# Designing a minibinder against nucleoid-associated protein AMK73_02170

The target is the nucleoid-associated protein AMK73_02170 from Planctomycetota.

Target sequence: MRGFPGMEDLGGLLKTAQKQMKEMQRRMHEVEDELRERAVEGSAGGGMVKVVFNGLQEPLDVKIDPAVLQEEGPEFLQEMILAALRQGLKKSQELAEAERSKVTGKLGLPGLEGLF

Starting binder sequence: SSSSRVRRRRRRDLKELVDNAFEAGIEIIDILTKIVEEAEEREEEDEEEKERIKERIKKILKIVLKILIKGFLLLA

Predicted structure:
Amino acid sequence: MRGFPGMEDLGGLLKTAQKQMKEMQRRMHEVEDELRERAVEGSAGGGMVKVVFNGLQEPLDVKIDPAVLQEEGPEFLQEMILAALRQGLKKSQELAEAERSKVTGKLGLPGLEGLF
Amino acid sequence: SSSSRVRRRRRRDLKELVDNAFEAGIEIIDILTKIVEEAEEREEEDEEEKERIKERIKKILKIVLKILIKGFLLLA
Repeated sequence: MRGFPGMEDLGGLLKTAQKQMKEMQRRMHEVEDELRERAVEGSAGGGMVKVVFNGLQEPLDVKIDPAVLQEEGPEFLQEMILAALRQGLKKSQELAEAERSKVTGKLGLPGLEGLF
Repeated sequence: SSSSRVRRRRRRDLKELVDNAFEAGIEIIDILTKIVEEAEEREEEDEEEKERIKERIKKILKIVLKILIKGFLLLA
């Protein structure tokens, strides 16, 4: 019925590309939502200081064992808080990178590789 | 330091920009699809013209995909 060889193939390619772009956009939004709801923990001093971040590098909680307030000066506590923050932030960044890489690794567009 | 609020705003702005680029890219592909459909409905069989249109559309598609993939990778 349609008499344009190659034009019908191009129409199929365009529809496939559009479908993949919509899927990629959807996956991008899903990863953002998942990262917001996940949590990682940084700690220091054997667990005496704990800091919780989500996957978007937002701090959610801090817990300090009262024992550290009785036994050490403020400079030691400050060092532990900083260490816990650094660890927690690093874990959050690694989580985000891992989850985003899964979406990027799935961006195979069959039939479009010859176009690059 | 006081830079954490700036990093959060920059990521939000970048995400919005990338999201808008995807919407624009999807619309561009929709337009290209309509052009192909209109070309398929013509009875004239100028094969050279059809090949030229095909190559132009492929080139535009490559540019759109490159921009979107690059934009998405910037979020990482």

All structures and binding effects described here are predicted by computation, and none has been measured.

## Variant 1

The starting binder is our first template. What happens with glutamate in place of both Ile29 and Val36 on its first helix, and lysine in place of Ile57 on its second?

Result: Predicted affinity falls sharply, and the binder can no longer be placed on the target with confidence. The three original side chains together cover target Met7, Leu10, Leu14, Ala17 and Gln18. Burying charges against this largely nonpolar surface is probably costly, though no single substitution can be blamed.

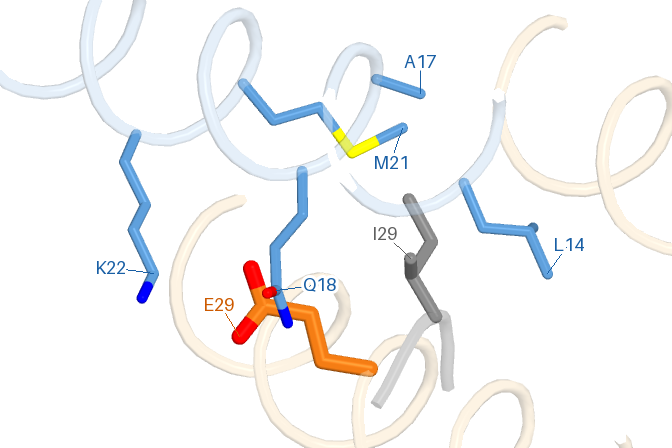
Glutamate (orange) in place of Ile29 (gray), overlaid on the template's pose, with target Leu14, Ala17, Gln18, Met21 and Lys22 in blue. Throughout, dashed lines are the polar contacts of just the one model drawn; the text counts only contacts that most of the models share.

## Variant 2

What does isoleucine in place of Glu40, on the first helix, do?

Result: Predicted affinity is about the same, and the template stays. Glu40 forms a salt bridge with target Arg2, touches Met7 and hydrogen-bonds to the backbone of Glu8. Isoleucine rests against Met7 and Glu8, while binder Ile53 also reaches Met7. The new packing may offset the lost polar bonds.

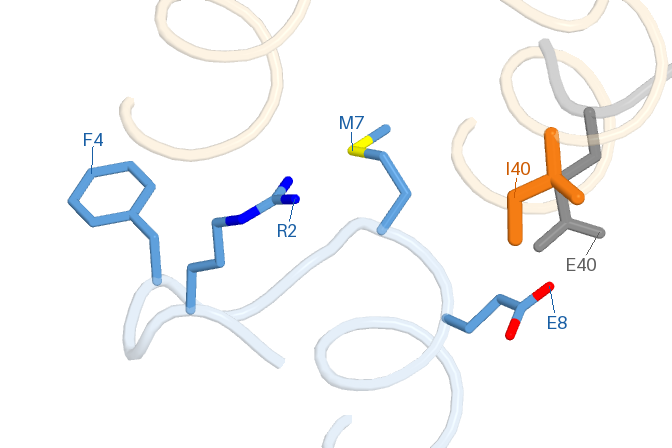
Isoleucine in place of Glu40, with target Arg2, Phe4, Met7 and Glu8.

## Variant 3

How does the first helix respond to proline in place of Asp19?

Result: This substitution is expected to hurt. Aspartate hydrogen-bonds to target Gln25 and His29 and lies against Met28, whereas proline only grazes Gln25. Several contacts elsewhere also disappear. Proline lacks the backbone NH that a helix relies on, so distortion may add to the cost of the missing bonds.

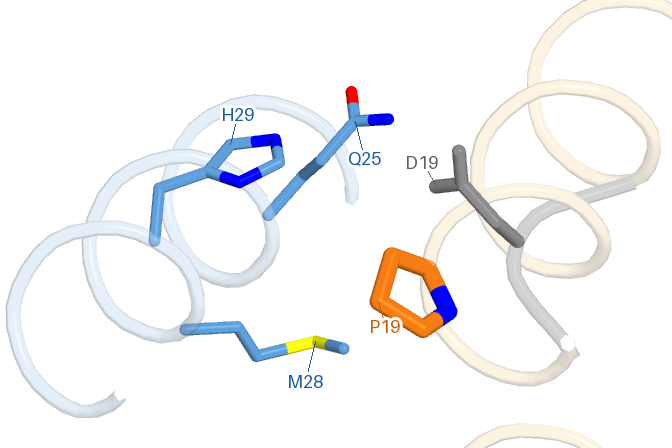
Proline in place of Asp19, with target Gln25, Met28 and His29.

## Variant 4

Near the end of the second helix, what follows from glutamate in place of Leu73?

Result: The substitution is predicted to be tolerated, but it is not carried forward. Leucine sits against target Thr104, and glutamate finds no lasting partner. That particular contact appears to contribute little.

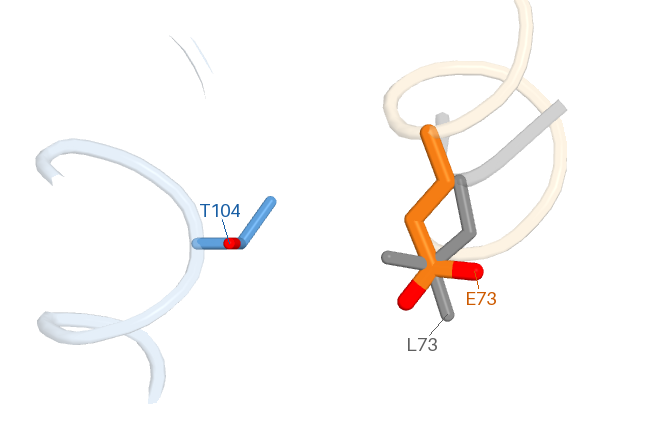
Glutamate in place of Leu73, with target Thr104.

## Variant 5

What about asparagine in place of Lys15 and histidine in place of Glu40 on the first helix, plus tyrosine in place of Leu61 on the second?

Result: Predicted affinity hardly moves, so the template stands. Asparagine hydrogen-bonds to target Glu32, which lysine merely leans on, while histidine gives up the salt bridge to target Arg2. Tyrosine keeps target Ala17 but exchanges Leu13, Leu14 and Leu112 for Phe116. Gains and losses may cancel, or each may be small.

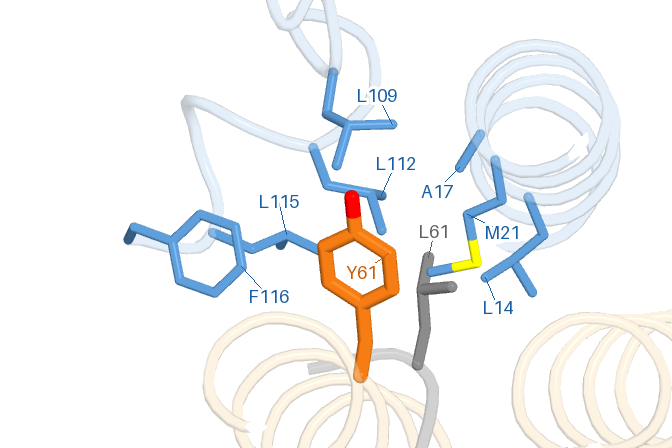
Tyrosine in place of Leu61, with target Leu14, Ala17, Met21, Leu109, Leu112, Leu115 and Phe116.

## Variant 6

Does valine in place of Leu73 make a difference?

Result: It is predicted to be tolerated, with no gain to carry forward. The shorter side chain scarcely reaches target Thr104, while elsewhere binder Asp30 gains a hydrogen bond to target Gln18. As with glutamate, loosening the contact at this position seems to cost little.

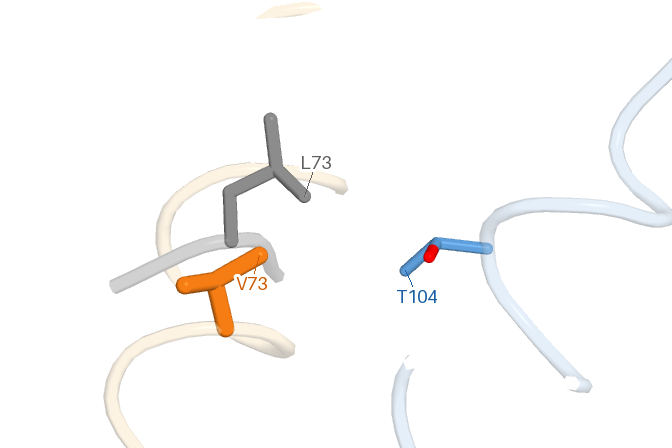
Valine in place of Leu73, with target Thr104.

## Variant 7

Suppose the first helix has arginine in place of Lys15 and glycine in place of Ala39, and the terminal loop has alanine in place of Leu75. What then?

Result: The set is expected neither to help nor to hurt, and the template is retained. Arginine forms a salt bridge with target Glu32 but also approaches the positive Arg36, so repulsion may offset attraction. Position 39 has no steady target contact either way. Alanine loses the leucine's contact with target Met28 and its backbone hydrogen bond to Arg100.

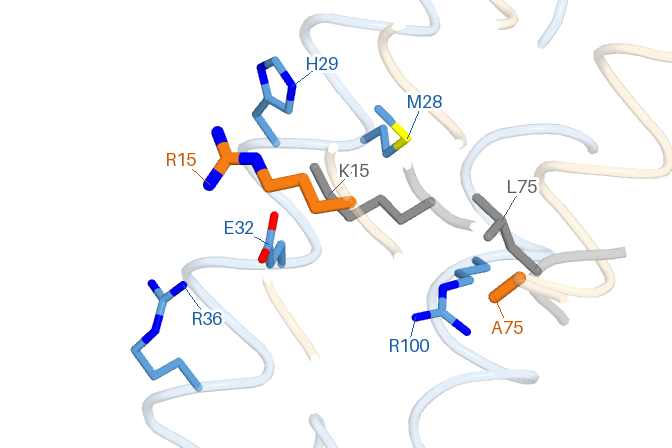
Arginine in place of Lys15 and alanine in place of Leu75, with target Met28, His29, Glu32, Arg36 and Arg100.

## Variant 8

What comes of leucine in place of Arg11 on the first helix, tyrosine in place of Phe72 on the second, and proline in place of Ala76 at the chain's end?

Result: Predicted affinity rises, and this variant becomes the template. Arg11 hydrogen-bonds to the backbone of target Leu56 but lies near the like charge of target Arg100. Leucine sheds both interactions and just brushes Leu56. The ring at position 72 keeps target Met28 and trades Val103 and Thr104 for Met24. Where Ala76 simply touches Arg100, proline makes a backbone hydrogen bond to it.

Reduced repulsion and a stiffer terminus are both plausible reasons, but the three contributions cannot be separated here.

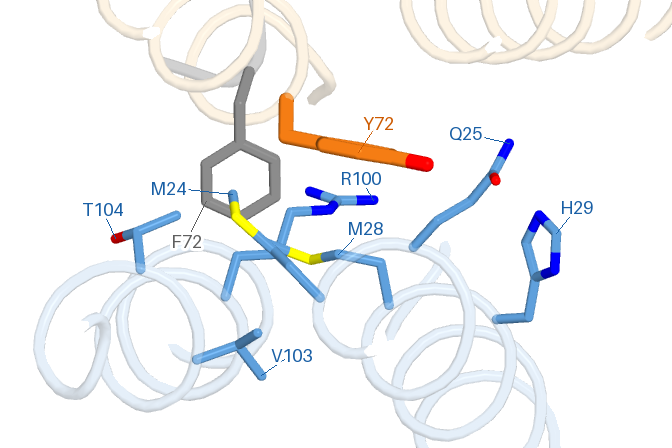
Tyrosine in place of Phe72, with target Met24, Gln25, Met28, His29, Arg100, Val103 and Thr104.

## Variant 9

On this template, what does asparagine in place of Pro76 do?

Result: It is predicted to destabilize the complex severely. Asparagine still hydrogen-bonds to target Arg100 and adds contact with Glu97, but the bond made by proline's backbone is gone, and binder Lys15 stops packing against target Glu32. These modest shifts do not explain so large a drop. Proline's ring may be holding the terminus in a useful shape.

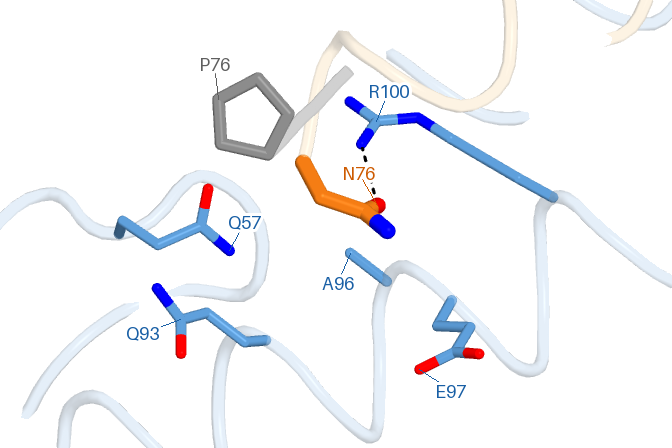
Asparagine in place of Pro76, with target Gln57, Gln93, Ala96, Glu97 and Arg100.

## Variant 10

How does the binder fare with alanine in place of Lys54 and glutamine in place of Lys62, both on the second helix, and isoleucine in place of Pro76?

Result: The combination is expected to hurt. Position 54 leaves target Gly6 and Leu10 for Phe4. Glutamine loses target Leu112 but hydrogen-bonds to the backbone of Leu115. Isoleucine lies against target Met28 and Arg100 without proline's backbone bond. Either the altered terminus or thinner coverage of the target's leucines could be responsible.

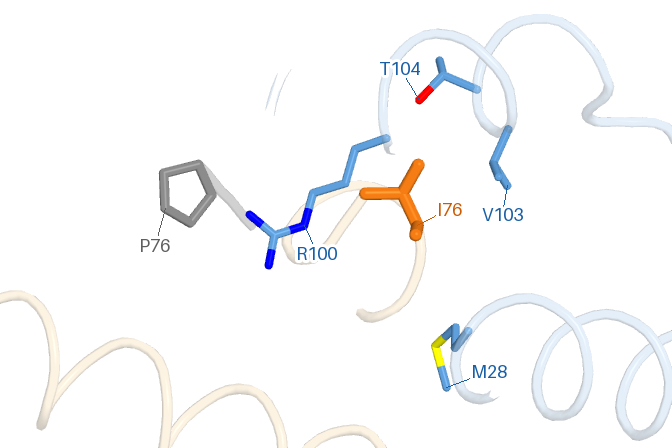
Isoleucine in place of Pro76, with the template overlaid on the variant's pose beside target Met28, Arg100, Val103 and Thr104.

## Variant 11

What should we expect from isoleucine in place of Val36, lysine in place of Glu40 and leucine in place of Pro76?

Result: Predicted affinity falls. On the first helix, isoleucine adds target Leu14 to valine's contacts, while lysine loses the hydrogen bond to target Glu8. The terminal leucine touches target Arg100 and Val103 but lacks the backbone bond. Binder Glu37 also loses its salt bridge to target Lys15. The added nonpolar contact apparently cannot cover these losses.

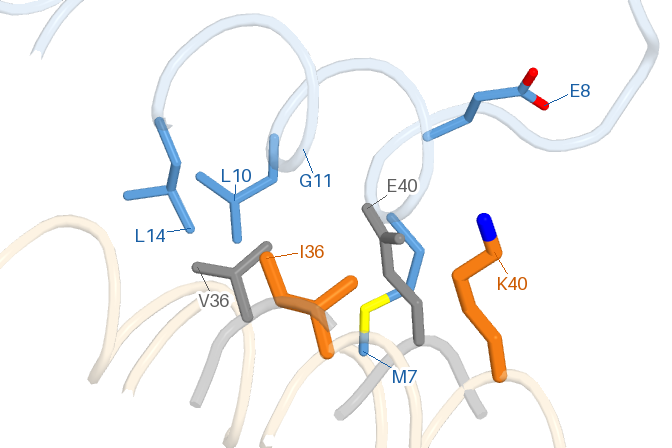
Isoleucine in place of Val36 and lysine in place of Glu40, with target Met7, Glu8, Leu10, Gly11 and Leu14.

## Variant 12

What is the effect of tyrosine in place of Ile29?

Result: The substitution is predicted to be highly damaging, and no reliable bound arrangement emerges. Isoleucine fits against target Leu14 and Gln18. A long aromatic side chain with a polar tip probably cannot fit the same space, although without a dependable structure this remains an inference.

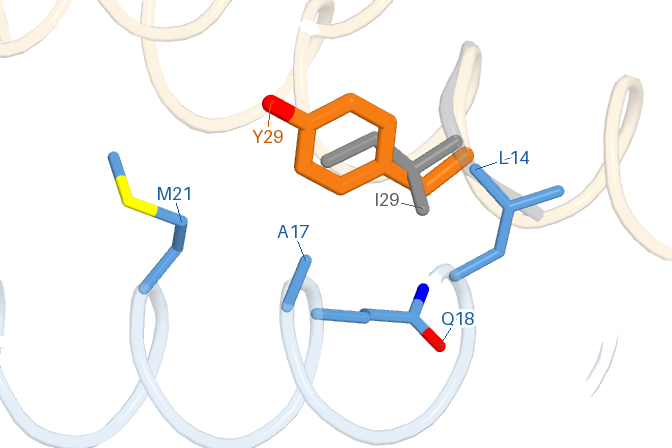
Tyrosine in place of Ile29, with target Leu14, Ala17, Gln18 and Met21.

## Variant 13

What happens with threonine in place of the binder's Lys15?

Result: The substitution is predicted to be advantageous, and it joins the template. Lysine forms a salt bridge with target Glu32 but sits close to the positive Arg36. Threonine hardly touches Glu32, yet binder Leu11 now settles against target Leu56, binder Phe22 reaches target Met28, and binder Asp19 regains a backbone hydrogen bond to target Gln25.

A compact, neutral side chain may relieve repulsion and let its neighbors seat better. Removing the charge may not be the whole story, since asparagine here brings no net gain among the substitutions of variant 5.

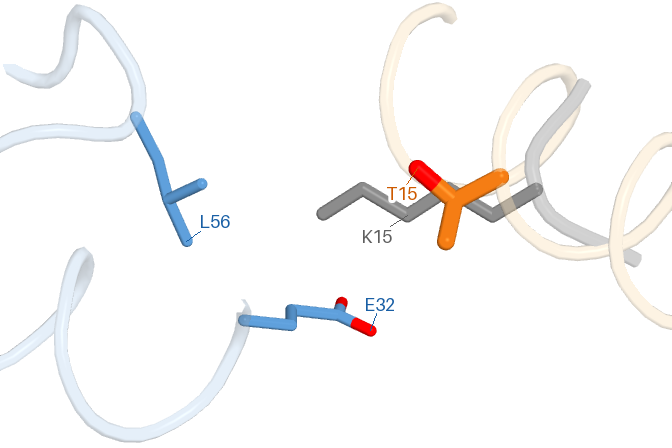
Threonine in place of Lys15, with target Glu32 and Leu56.

## Variant 14

Where do phenylalanine in place of Leu61, arginine in place of Lys62 and arginine in place of Pro76 take us?

Result: Predicted affinity falls steeply, and the binder shifts on the target. Phenylalanine trades target Leu13 for Leu115, and Arg62 loses target Leu112. The terminal arginine keeps the backbone bond to target Arg100 while adding bonds to His29 and Glu32. Meanwhile, binder Leu11, Asp19 and Phe22 each lose a contact. The attractive new pairings seem to come at the expense of the overall fit.

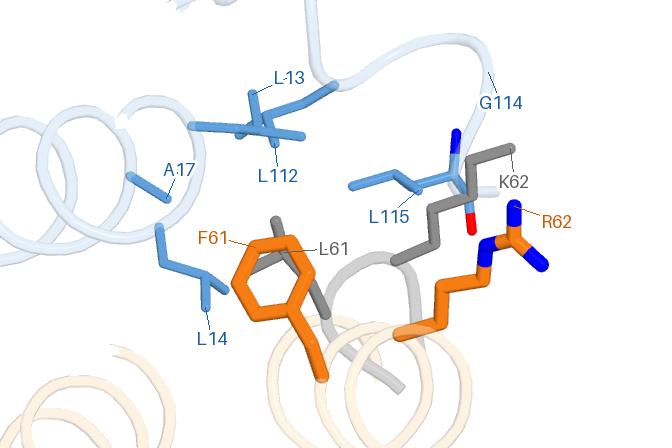
Phenylalanine in place of Leu61 and arginine in place of Lys62, with target Leu13, Leu14, Ala17, Leu112, Gly114 and Leu115.

## Variant 15

On the first helix, what does glutamate in place of Phe22 bring?

Result: It is expected to hurt badly. The phenyl ring spans target Met24, Gln25 and Met28, whereas glutamate engages only Gln25, with a hydrogen bond. Binder Asp19 loses its own bonds to that glutamine. A carboxylate is probably a poor partner for the two methionines, and it may compete with Asp19.

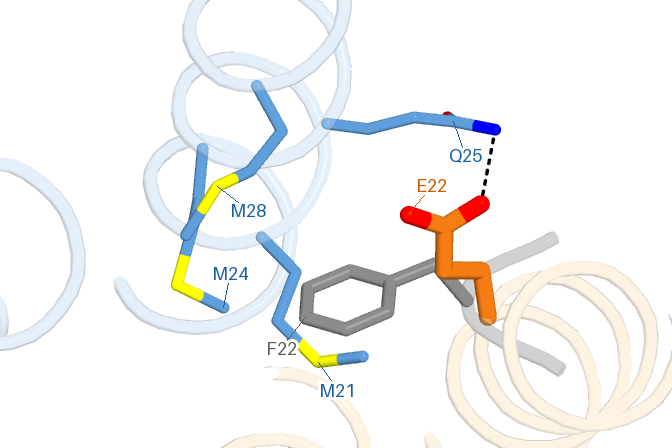
Glutamate in place of Phe22, with target Met21, Met24, Gln25 and Met28.

## Variant 16

Consider serine in place of Thr15, alanine in place of Glu23 and proline in place of Leu73. What changes?

Result: Together they are predicted to destabilize the complex greatly. The two first-helix positions only skim the target before and after. Proline keeps target Arg100 and Thr104 and adds Ser101, while binder Leu11 and Leu61 lose target Leu56 and Ala17, respectively. The contacts hardly account for the size of the effect. Since position 73 accepts glutamate and valine on the first template, helix strain from proline is a reasonable but unproven suspect.

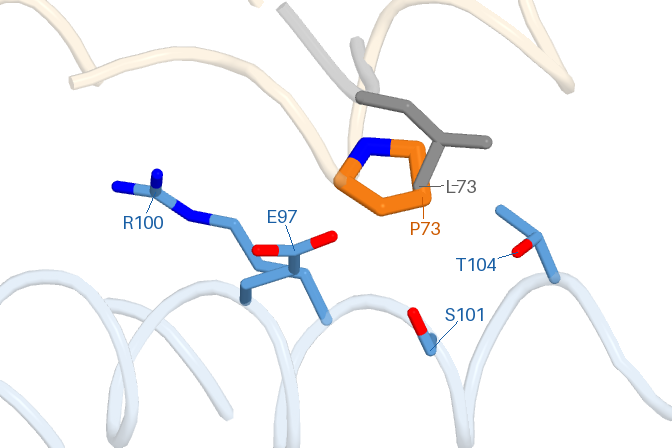
Proline in place of Leu73, with target Glu97, Arg100, Ser101 and Thr104.

## Variant 17

What does leucine in place of Pro76 do on its own?

Result: It is predicted to be damaging. Leucine rests on target Arg100 and Ser101 but forfeits proline's backbone hydrogen bond. Farther away, the binder loses contacts with target Leu56, Leu112 and Leu115. With both a polar and a nonpolar replacement faring worse alone, proline's restricted backbone looks like the useful feature.

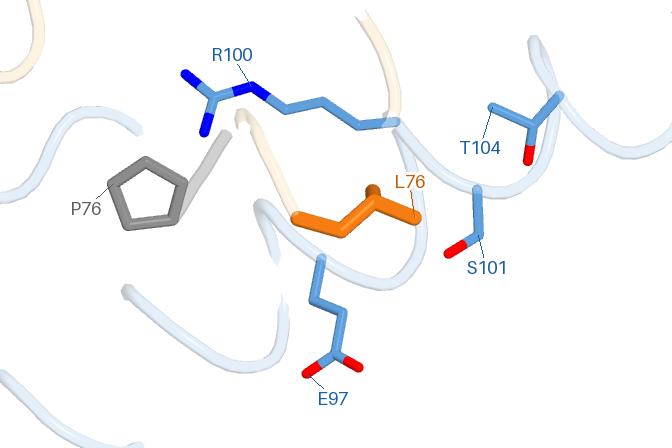
Leucine in place of Pro76, with the template overlaid on the variant's pose beside target Glu97, Arg100, Ser101 and Thr104.

## Variant 18

How about methionine in place of Ile29, valine in place of Leu73 and phenylalanine in place of Leu75?

Result: Predicted affinity falls a long way, although all three remain hydrophobic. Methionine exchanges target Leu14 for Ala17, valine loses target Arg100, and phenylalanine gives up the packing and backbone bond to that arginine. Binder Ile57 also parts from Leu14. Shape appears to matter alongside hydrophobicity, but the blame cannot be divided.

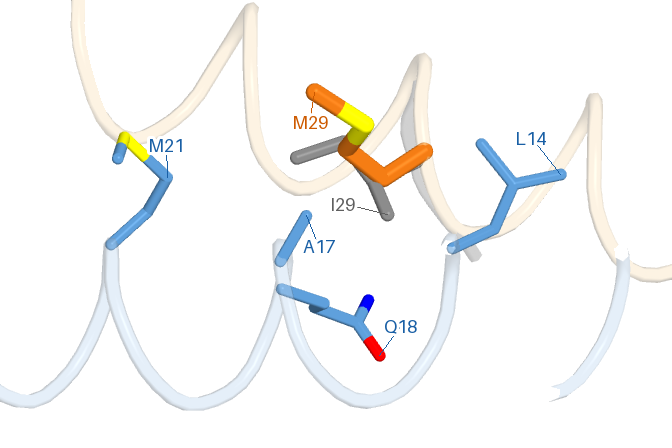
Methionine in place of Ile29, with target Leu14, Ala17, Gln18 and Met21.

## Variant 19

On the second helix, what follows from valine in place of Lys58?

Result: Predicted affinity is essentially unchanged, and the template stays. Lysine lies against target Leu10, whereas valine touches Phe4, and binder Leu68 picks up target Met21. This looks like an even exchange of nonpolar contacts.

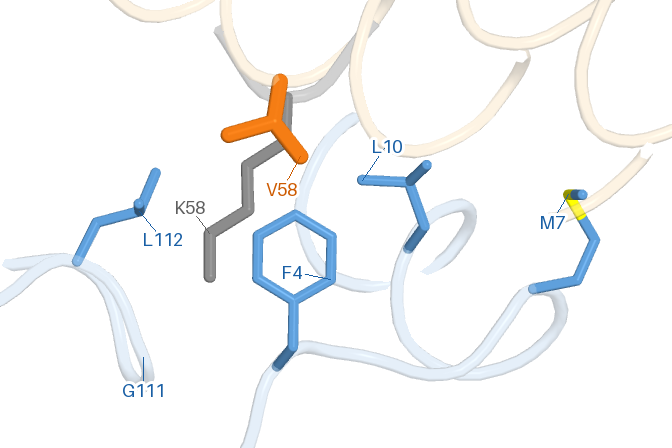
Valine in place of Lys58, with target Phe4, Met7, Leu10, Gly111 and Leu112.

## The best design and what this target wants

Variant 13 is the best design, with a confidently modelled interface and predicted binding far better than at the start. It carries leucine in place of Arg11, threonine in place of Lys15, tyrosine in place of Phe72 and proline in place of Ala76.

Final binder sequence: SSSSRVRRRRLRDLTELVDNAFEAGIEIIDILTKIVEEAEEREEEDEEEKERIKERIKKILKIVLKILIKGYLLLP

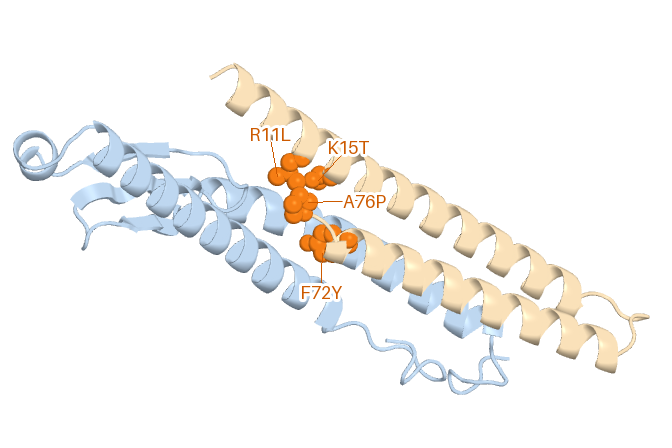
The final complex, with the target pale blue, the binder pale orange and side chains that differ from the start as orange spheres.

The predictions favor a closely fitted hydrophobic face across both binder helices. Ile29, Val36, Ile57 and Leu61 cover the patch around target Leu10 and Leu14, while Ile26 and Leu65 meet target Met21. The aromatic Phe22 lies on target Met24 and Met28, and Tyr72 spans target Met28, Arg100, Val103 and Thr104. Single substitutions support Phe22 and Ile29 most directly.

Around that face, the predictions favor Asp19 for hydrogen bonds to target Gln25 and His29, threonine at position 15, and Pro76 with its backbone bond to target Arg100. An uncharged residue at position 11 may also help, though it is never tested alone. Positions 40, 58 and 73 allow some variety.

The predictions argue against charges in the hydrophobic face, extra bulk at position 29, proline within the helices and replacement of the terminal proline. They also suggest that a salt bridge may be worth little when it sits beside a like charge or comes at the cost of the surrounding packing.